Nanobody design review: flavin reductase like domain-containing protein

The target is a flavin reductase like domain-containing protein.

Target sequence: MKEISWDEALEWGSPYPYVLAVTVDKDGRPNAIGLAWWTFCSWEPKMLAISVGRERYSHECLEACGEFVLCFPSEEQKEGAWLCGTKSGRKIDKFKEGGFKAVPSKKVTPPIIEGSTVAFECKVVNKVETGDHTLFIGEIVAIHGTPERLKHLYSIHYRKLVSIDCRGNYKYNL

Starting nanobody, numbered sequentially rather than by an antibody scheme: DVQLVESGGGLVQPGGSLRLSCAASESTFSNYIAAWYRQGPGEQRELVAVIYTGGITAYADSVKGRFTISRDNAKNMVYLLMSNLRPEDTAVYYCNRVFKDPWGQGTQVTVSS

Modelled complex:
């Protein structure tokens, strides 16, 4: 065992499931942020958490809206999904520039990104400051999936995206 | 308090078209996310179409490709153009801001041969 850097640990511990958090801004315009720092955090009620940098436009949107849709982008969406992790919604309309089509949500205001492998409609029920991020804890109020698009994108330490098919054949299917 | 008045409903044959209108009482309506909902006999009210600020639109699967939501912010109007109408589109149609109360009276659309 060796002592290693923060960057080495995040790279060597990859991949991380990559997601798009979709919000609306204070004016009602859809926005999305690509991130890998999220987790499920409760079974009953079903909850998840996303970690969002306080400098990101989506942080302001989450503070104002209190709702988001967590979308699991399919590999067909890789260019738009990457753009959402690297560009600010202050300067561009990430929904349009990402080439996304919207599907209406059932219980929250932000739209679902059509063609996501999975989408969770979430209402923020708590938040915690975590250094330079805020951890937004959302209760899952509706669940969607796209059965024909199961090749989901994963992040290698924010440097590349890879896809994994949950029904694929792998050498060690335990 | 924004007043929303639906109009343009009526009786139409299958395959026909209608354009519904929603008039808003306030000039700030252009800053709201607007939606059309419908409620069939004995059914729950369901979302049909949404128009977001900036012009992103979303449609329920049942109407995609047949219905078009649009808005004219200068006139404080939201429209629903319905084409290729089917008997299952028969409902009272409501416009509202997404997930807001109260509801207007709606406008009846009846698709019958």
């Amino acid at each position: 065992m060796k002592e290693i850097s923060w960057d080495e640990a995040l790279e060597w511990g990859s991949p991380y499931p990559y997601v798009l958090a979709v919000t609306v801004d204070k004016d009602g315009r859809p926005n999305a942020i690509g991130l890998a720092w999220w987790t499920f955090c409760s079974w009953e009620p079903k909850m998840l958490a996303i970690s969002v940098g306080r400098e990101r436009y989506s942080h302001e949107c989450l503070e104002a809206c209190g709702e988001f849709v967590l979308c699991f982008p399919s590999e067909e969406q890789k260019e738009g999904a990457w753009l959402c992790g690297t560009k600010s919604g202050r300067k561009i309309d990430k929904f349009k520039e990402g080439g996304f089509k919207a599907v209406p949500s059932k219980k929250v205001t932000p739209p679902i990104i059509e063609g996501s492998t999975v989408a969770f409609e979430c209402k923020v029920v708590n938040k915690v400051e975590t250094g330079d991020h805020t951890l937004f804890i959302g209760e899952i109020v509706a669940i969607h999936g796209t059965p024909e698009r199961l090749k989901h994108l994963y992040s290698i330490h924010y440097r590349k995206l890879v896809s994994i098919d949950c029904r694929g054949n792998y050498k060690y299917n335990l | 308090d924004v007043q929303l008045v639906e109009s343009g409903g009526g009786l139409v044959q299958p395959g026909g078209s209608l354009r519904l209108s929603c008039a808003a009482s306030e000039s700030t309506f252009s800053n709201y996310i607007a939606a059309w909902y419908r409620q069939g006999p004995g059914e729950q009210r369901e979302l049909v179409a949404v128009i977001y600020t900036g012009g992103i639109t979303a449609y329920a699967d049942s109407v995609k490709g047949r219905f078009t939501i649009s808005r004219d912010n200068a006139k404080n109007m939201v429209y629903l153009l319905m084409s290729n109408l089917r008997p299952e589109d028969t409902a009272v149609y409501y416009c509202n801001r997404v997930f807001k109360d109260p509801w207007g009276q709606g406008t009846q659309v009846t698709v019958s041969s």

All structures and binding effects described here are inferred by computation, not observed in experiments.

1. The first variant combines I33F, Y52W and A58I. In the starting design, the initial reference, binder Ile33 touches target Val24 and Gly28. Binder Tyr52 lies against target Val24, Pro30 and Pro111 and hydrogen-bonds to the Thr109 backbone, while binder Ala58 meets target Ala102, Val103 and Pro104. In summary, the prediction is a large setback. No reliable pose emerges, possibly because larger side chains crowd a close fit.

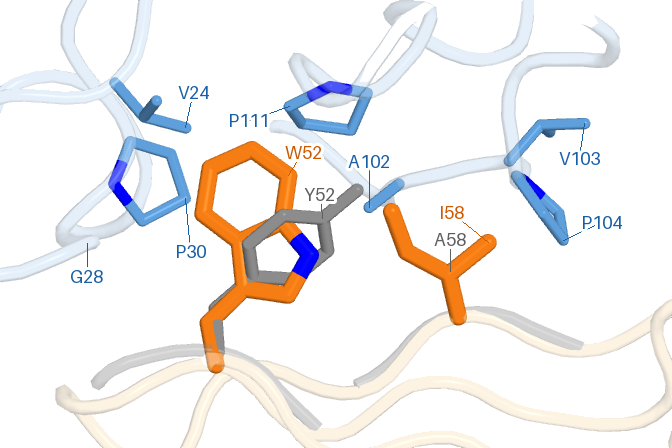
Y52W and A58I overlaid on the reference pose near target Val24, Pro30 and Pro104, with old side chains gray, new ones orange and target residues blue. Dashes in these pictures mark polar contacts in a single prediction; some don't hold up in repeat predictions, and the text doesn't count them.

2. Y52H and Y59P change the same tyrosine and its CDR2 neighbour Tyr59, which grazes target Pro104. If they are introduced, binding is predicted to weaken greatly. The binder has no dependable placement. Histidine may cover the nonpolar patch poorly, or proline may distort the backbone.

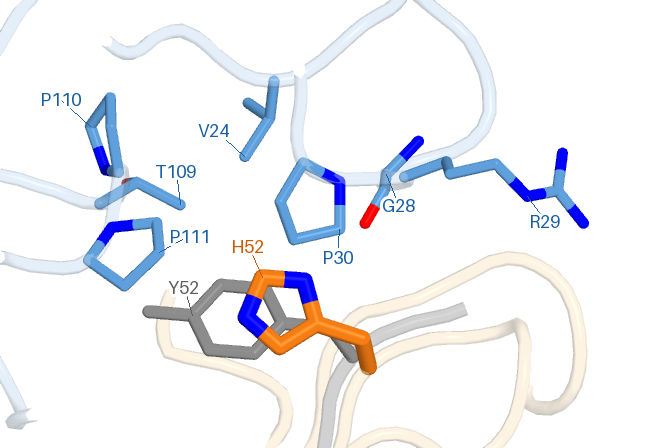
Y52H overlaid on the reference pose beside target Val24, Pro30, Thr109 and Pro111.

3. Y52F, I56L and Y59H alter both tyrosines and Ile56, which rests on target Pro30 and Phe95. The predicted effect is much weaker binding, with no settled pose. Phenylalanine lacks the hydroxyl that bonds to target Thr109, a plausible cause that this combination does not isolate.

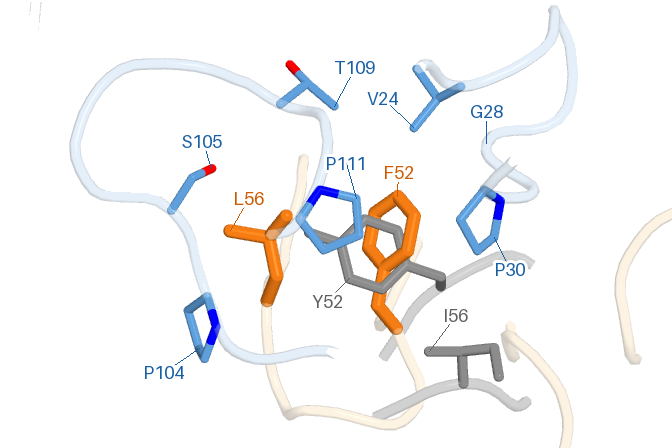
Y52F and I56L with target Val24, Pro30, Thr109 and Pro111.

4. T53I and G54A change the CDR2 turn. Binder Thr53 touches target Asp27, Gly28 and Arg29, hydrogen-bonding to the backbones of Asp27 and Gly28; the backbone of binder Gly54 bonds to target Lys96. Were the binder to take on both, the expected result would be a large loss of binding. The pose is uncertain. Either the threonine hydroxyl or glycine's compactness and flexibility could matter.

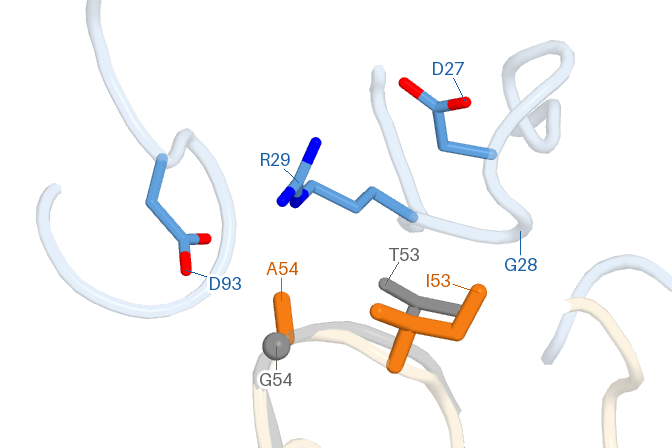
T53I and G54A with target Asp27, Gly28, Arg29 and Asp93.

5. T53I now accompanies T57V, at a threonine that only brushes target Ala102. Modelled in complex, this variant seems no different as a binder, and the reference stays. Binder Ile53 loses the hydrogen bond to target Asp27 but keeps its packing and the backbone pairing with Gly28. The hydroxyl thus appears dispensable, which casts suspicion on G54A in variant 4.

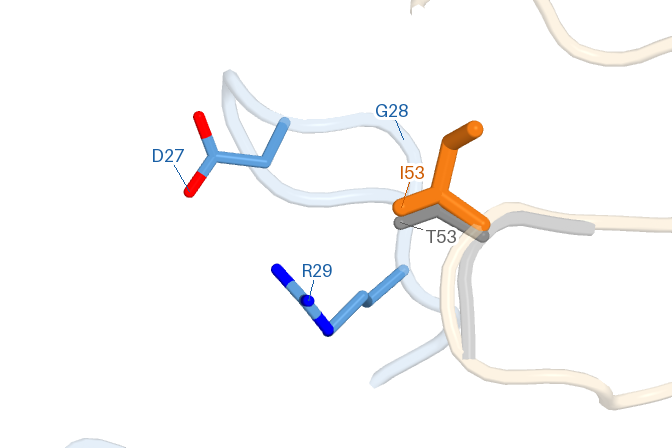
T53I with target Asp27, Gly28 and Arg29.

6. A58S and F99G replace the alanine facing target Ala102 to Pro104 and a CDR3 ring lying on target Lys107 and Val108. The computed verdict is a major setback, without a credible pose. Serine may be too polar for its surroundings, while glycine gives up the ring's packing.

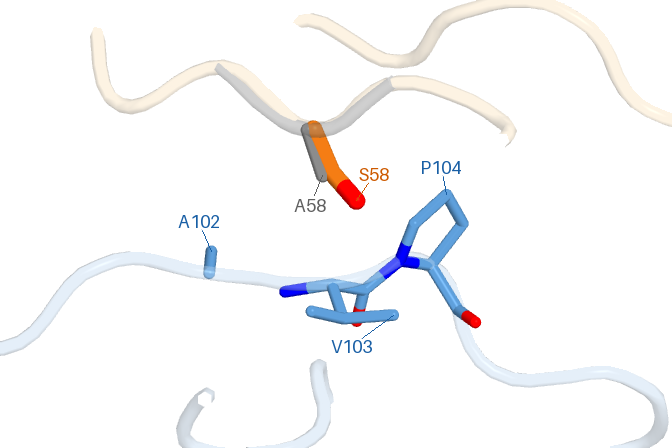
A58S overlaid on the reference pose beside target Ala102, Val103 and Pro104.

7. I33V and I56L trim the side chain beside target Val24 and Gly28 and reshape the one on target Pro30 and Phe95. With both introduced, binding is predicted to improve, and this becomes the reference. Binder Val33 touches target Gly28 and Thr109, while binder Leu56 keeps the old partners and adds target Ala102. Binder Tyr52 also settles against target Thr109, though binder Thr53 loses its packing on Asp27. A closer nonpolar fit may explain the gain, but neither mutation can claim it alone.

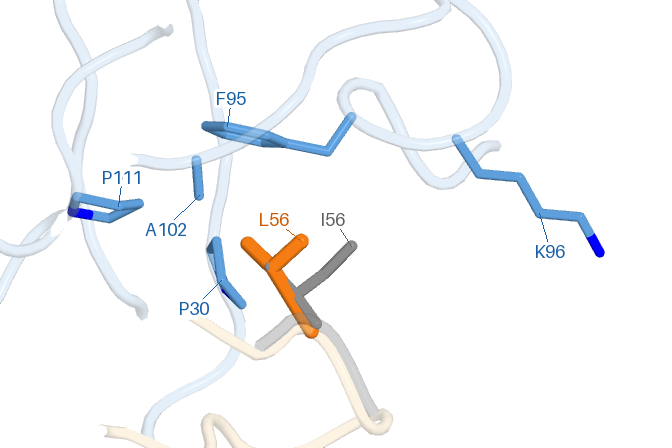
I56L with target Pro30, Phe95, Ala102 and Pro111.

8. S30L, T53N and F99H span all three CDRs. Binder Ser30 has no consistent contact, Thr53 binds along target Asp27 to Arg29, and Phe99 now lies along target Lys106 to Val108. The predicted effect is stronger binding, and all three mutations enter the reference. Binder Asn53 preserves threonine's hydrogen bonds, His99 adds one to the target Val108 backbone, and Leu30 still has no steady partner. Binder Tyr32 gains packing on target Asp27 and Gly28. Histidine's ability to both pack and hydrogen-bond may contribute.

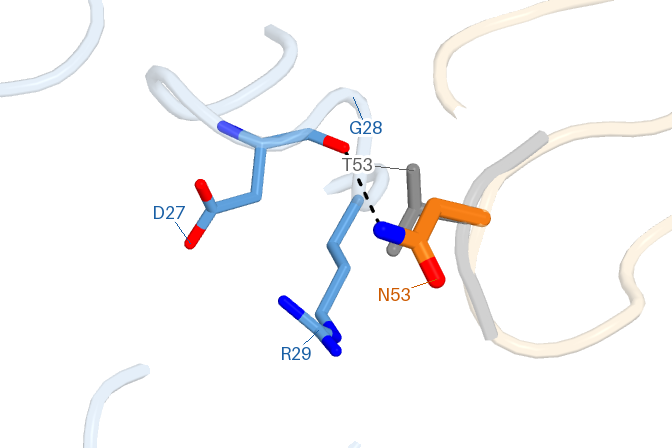
T53N with target Asp27, Gly28 and Arg29.

9. Y52L, A58P and Y59L replace the tyrosine bonded to target Thr109 and the alanine and tyrosine near target Pro104. Were the binder to adopt them, the predicted result would be a severe loss of binding. No convincing complex forms in the model. Leucine cannot supply the hydroxyl, and proline may disrupt the binder's strand.

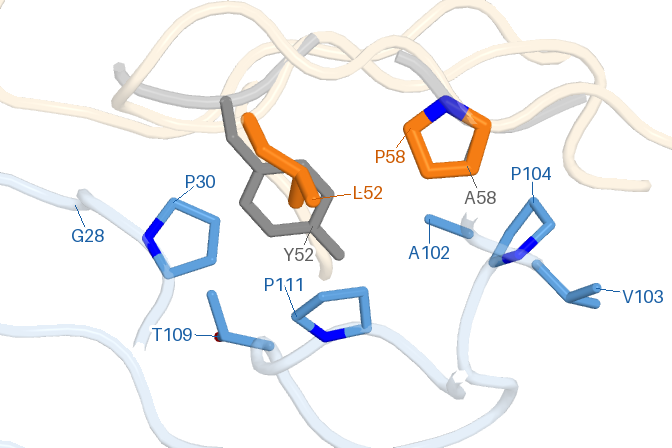
Y52L and A58P overlaid on the reference pose near target Pro30, Pro104 and Thr109.

10. Y32R, N53Y and L56H come together. Binder Tyr32 covers target Lys26 to Gly28, Asn53 bonds to the target Asp27 and Gly28 backbones, and Leu56 touches target Pro30, Phe95 and Ala102. As modelled, the variant seems a far weaker binder, with its placement unresolved. Tyrosine may be too bulky for the turn, and histidine too polar for leucine's site.

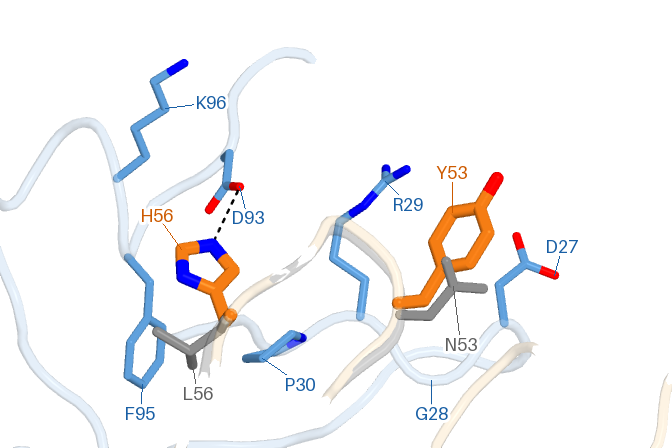
N53Y and L56H with target Asp27, Arg29, Pro30 and Phe95.

11. Y52G and L56I remove the ring on target Val24, Pro30, Thr109 and Pro111 and restore isoleucine beside target Phe95. Overall, this is a large predicted setback, with no trustworthy pose. Since the starting design accommodates Ile56, losing the tyrosine is the likelier cause.

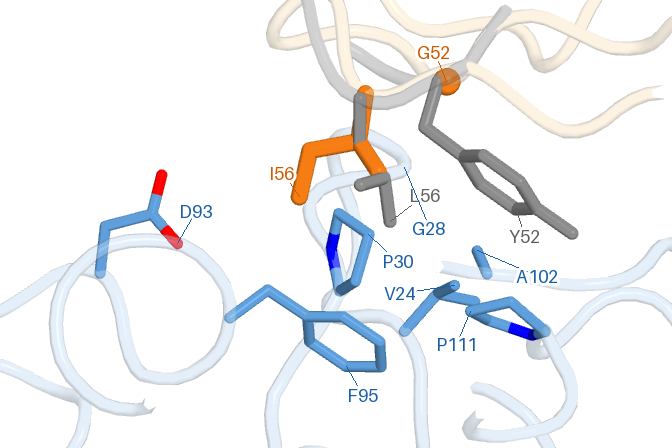
L56I and Y52G overlaid on the reference pose near target Val24, Pro30, Phe95 and Pro111.

12. Y32R and L56S replace the ring over target Lys26 to Gly28 and the leucine against target Pro30, Phe95 and Ala102. If both are made, binding is expected to weaken sharply. The interface is poorly defined. Serine probably leaves the hydrophobic patch uncovered, and arginine may sit badly near target Lys26 despite the adjacent Asp27.

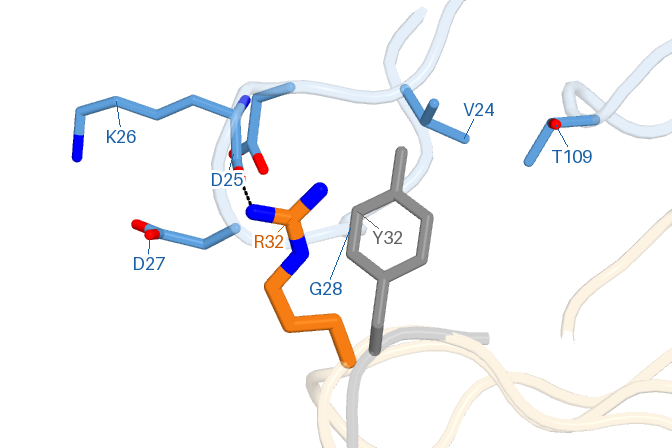
Y32R with target Asp25, Lys26, Asp27 and Gly28.

13. Y52T, L56G and T57S shrink the tyrosine and leucine that share target Pro30, plus the threonine skimming target Ala102. The computed effect is that binding becomes much weaker, and no clear pose remains. The simplest inference is that too much nonpolar surface is stripped from CDR2.

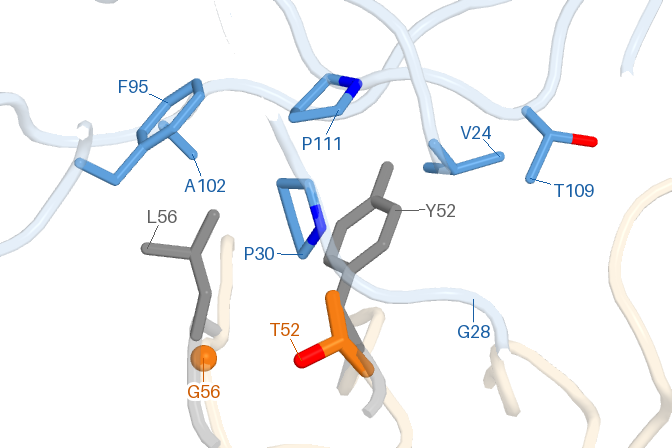
Y52T and L56G overlaid on the reference pose near target Pro30, Phe95 and Pro111.

14. Y52R, N53F and T57D replace the side chains bonded to target Thr109 and Asp27 and the threonine near target Ala102. Were the binder to carry them, a large loss of binding would be expected. The model cannot place it reliably. New charges beside nonpolar target residues may be costly, as may a bulky ring in the turn.

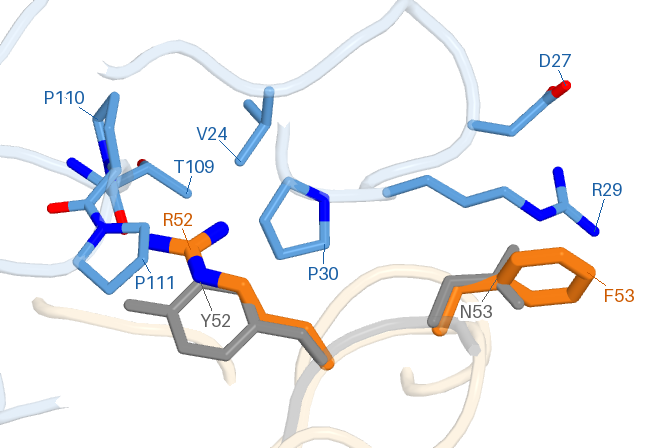
Y52R and N53F overlaid on the reference pose near target Asp27, Arg29, Pro30 and Thr109.

15. V33E, Y52F and N53Y change the valine touching target Gly28 and Thr109 and those same hydrogen-bonding side chains. Modelled with the target, this variant appears to bind far more weakly and lacks a firm pose. A buried glutamate, the missing hydroxyl at binder position 52 or crowding at 53 could each be responsible.

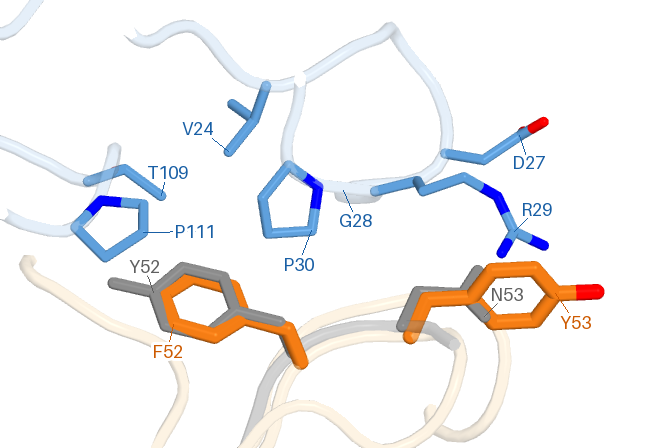
Y52F and N53Y with target Val24, Asp27, Arg29 and Thr109.

16. V33A, L56F and A58N alter the valine beside target Gly28 and Thr109, the leucine on target Phe95 and the alanine facing target Ala102 to Pro104. The prediction amounts to a major setback, with contacts left uncertain. Phenylalanine and asparagine may overfill their sites, while alanine may underfill valine's.

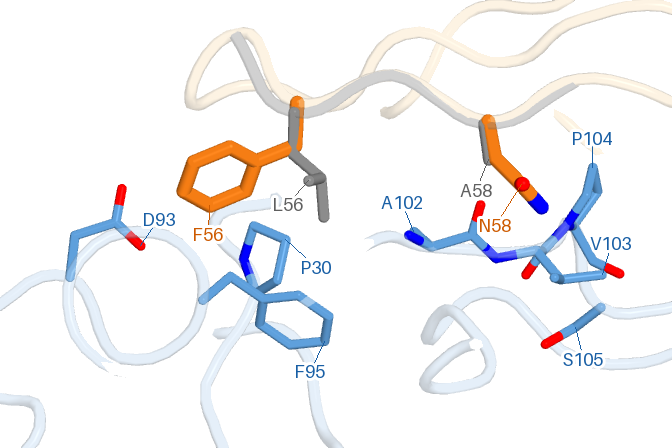
L56F and A58N overlaid on the reference pose near target Pro30, Phe95, Ala102 and Pro104.

17. A34M, V98I and D101E involve binder Ala34 and Asp101, neither in regular contact with the target, and Val98, which lightly touches target Val108 and Thr109. If they are introduced, binding is predicted to improve, and the variant becomes the reference. Binder Ile98 rests against target Thr109, and binder Leu56 now reaches target Pro111. Isoleucine's extra carbon may close a gap. Binder Met34 and Glu101 have no steady target partners, so contacts do not explain any part they play.

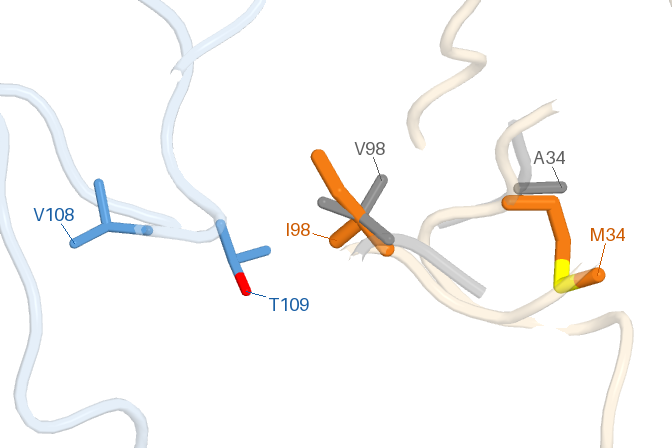
V98I and A34M with target Val108 and Thr109.

18. Y52L and G54L replace the tyrosine on target Val24, Pro30 and Pro111 and a glycine that now just grazes target Arg29. The expected effect is far weaker binding, with no dependable pose. Losing the ring and its bond to target Thr109 may be enough, and leucine may also strain the turn.

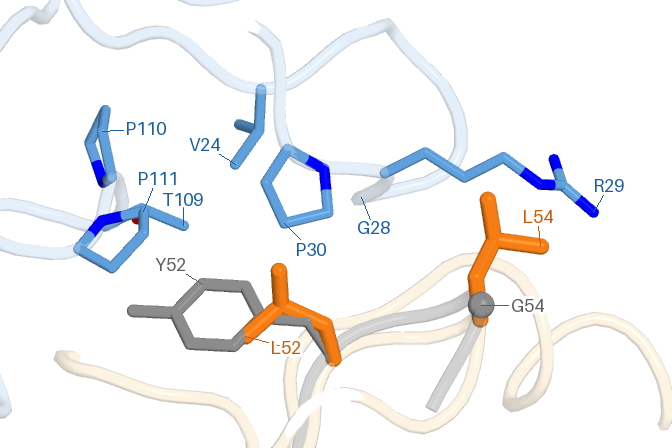
Y52L and G54L overlaid on the reference pose near target Arg29, Pro30, Thr109 and Pro111.

The best design is variant 17, which carries S30L, I33V, A34M, T53N, I56L, V98I, F99H and D101E. It is predicted to bind far better than the starting design, and its interface is modelled with confidence.

Final sequence: DVQLVESGGGLVQPGGSLRLSCAASESTFLNYVMAWYRQGPGEQRELVAVIYNGGLTAYADSVKGRFTISRDNAKNMVYLLMSNLRPEDTAVYYCNRIHKEPWGQGTQVTVSS

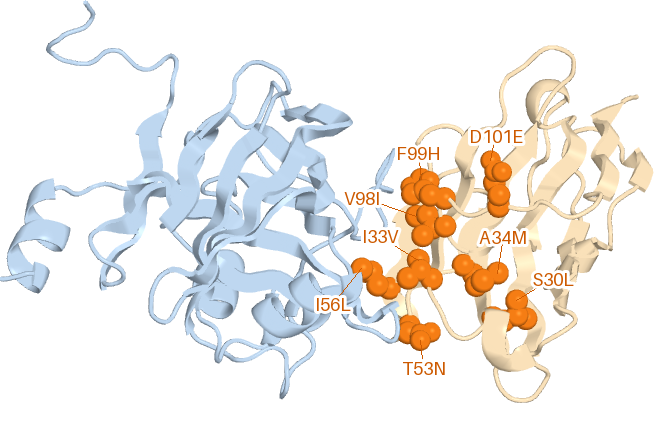
The whole final complex, with the target pale blue, the binder pale orange and side chains that differ from the start as orange spheres.

The predictions favor a binder that combines close nonpolar packing with hydrogen bonds to the target's backbone, chiefly through CDR2. Binder Tyr52 appears central, covering target Val24, Pro30 and Pro111 while bonding to Thr109. Every variant replacing it fares far worse, even with phenylalanine, although each also carries other mutations. Binder position 56 suits a medium aliphatic side chain, leucine in the best design, against target Pro30, Phe95, Ala102 and Pro111. Small Ala58 fits against target Ala102 to Pro104. Binder position 53 pairs its backbone with target Gly28 and accepts asparagine, threonine or isoleucine, with Gly54 best retained beside it.

Around this core, the favored binder has Tyr32 on target Asp27 and Gly28, aliphatic Val33 and Ile98 on target Thr109, and His99 hydrogen-bonding to the backbone of target Ser105, Lys106 and Val108. In the binder's framework, Leu47 and Val50 cover target Pro104, and Lys64 forms a salt bridge with target Glu114; none of these is varied.

The predictions disfavor combinations that replace binder Tyr52, Gly54 or Ala58, put aromatic rings at 33 or 53, add charge at 32 or 33, or make 56 polar, tiny or aromatic. Because mutations come in groups, these individual preferences remain inferences. The predicted gains come from mostly modest changes around an intact Tyr52.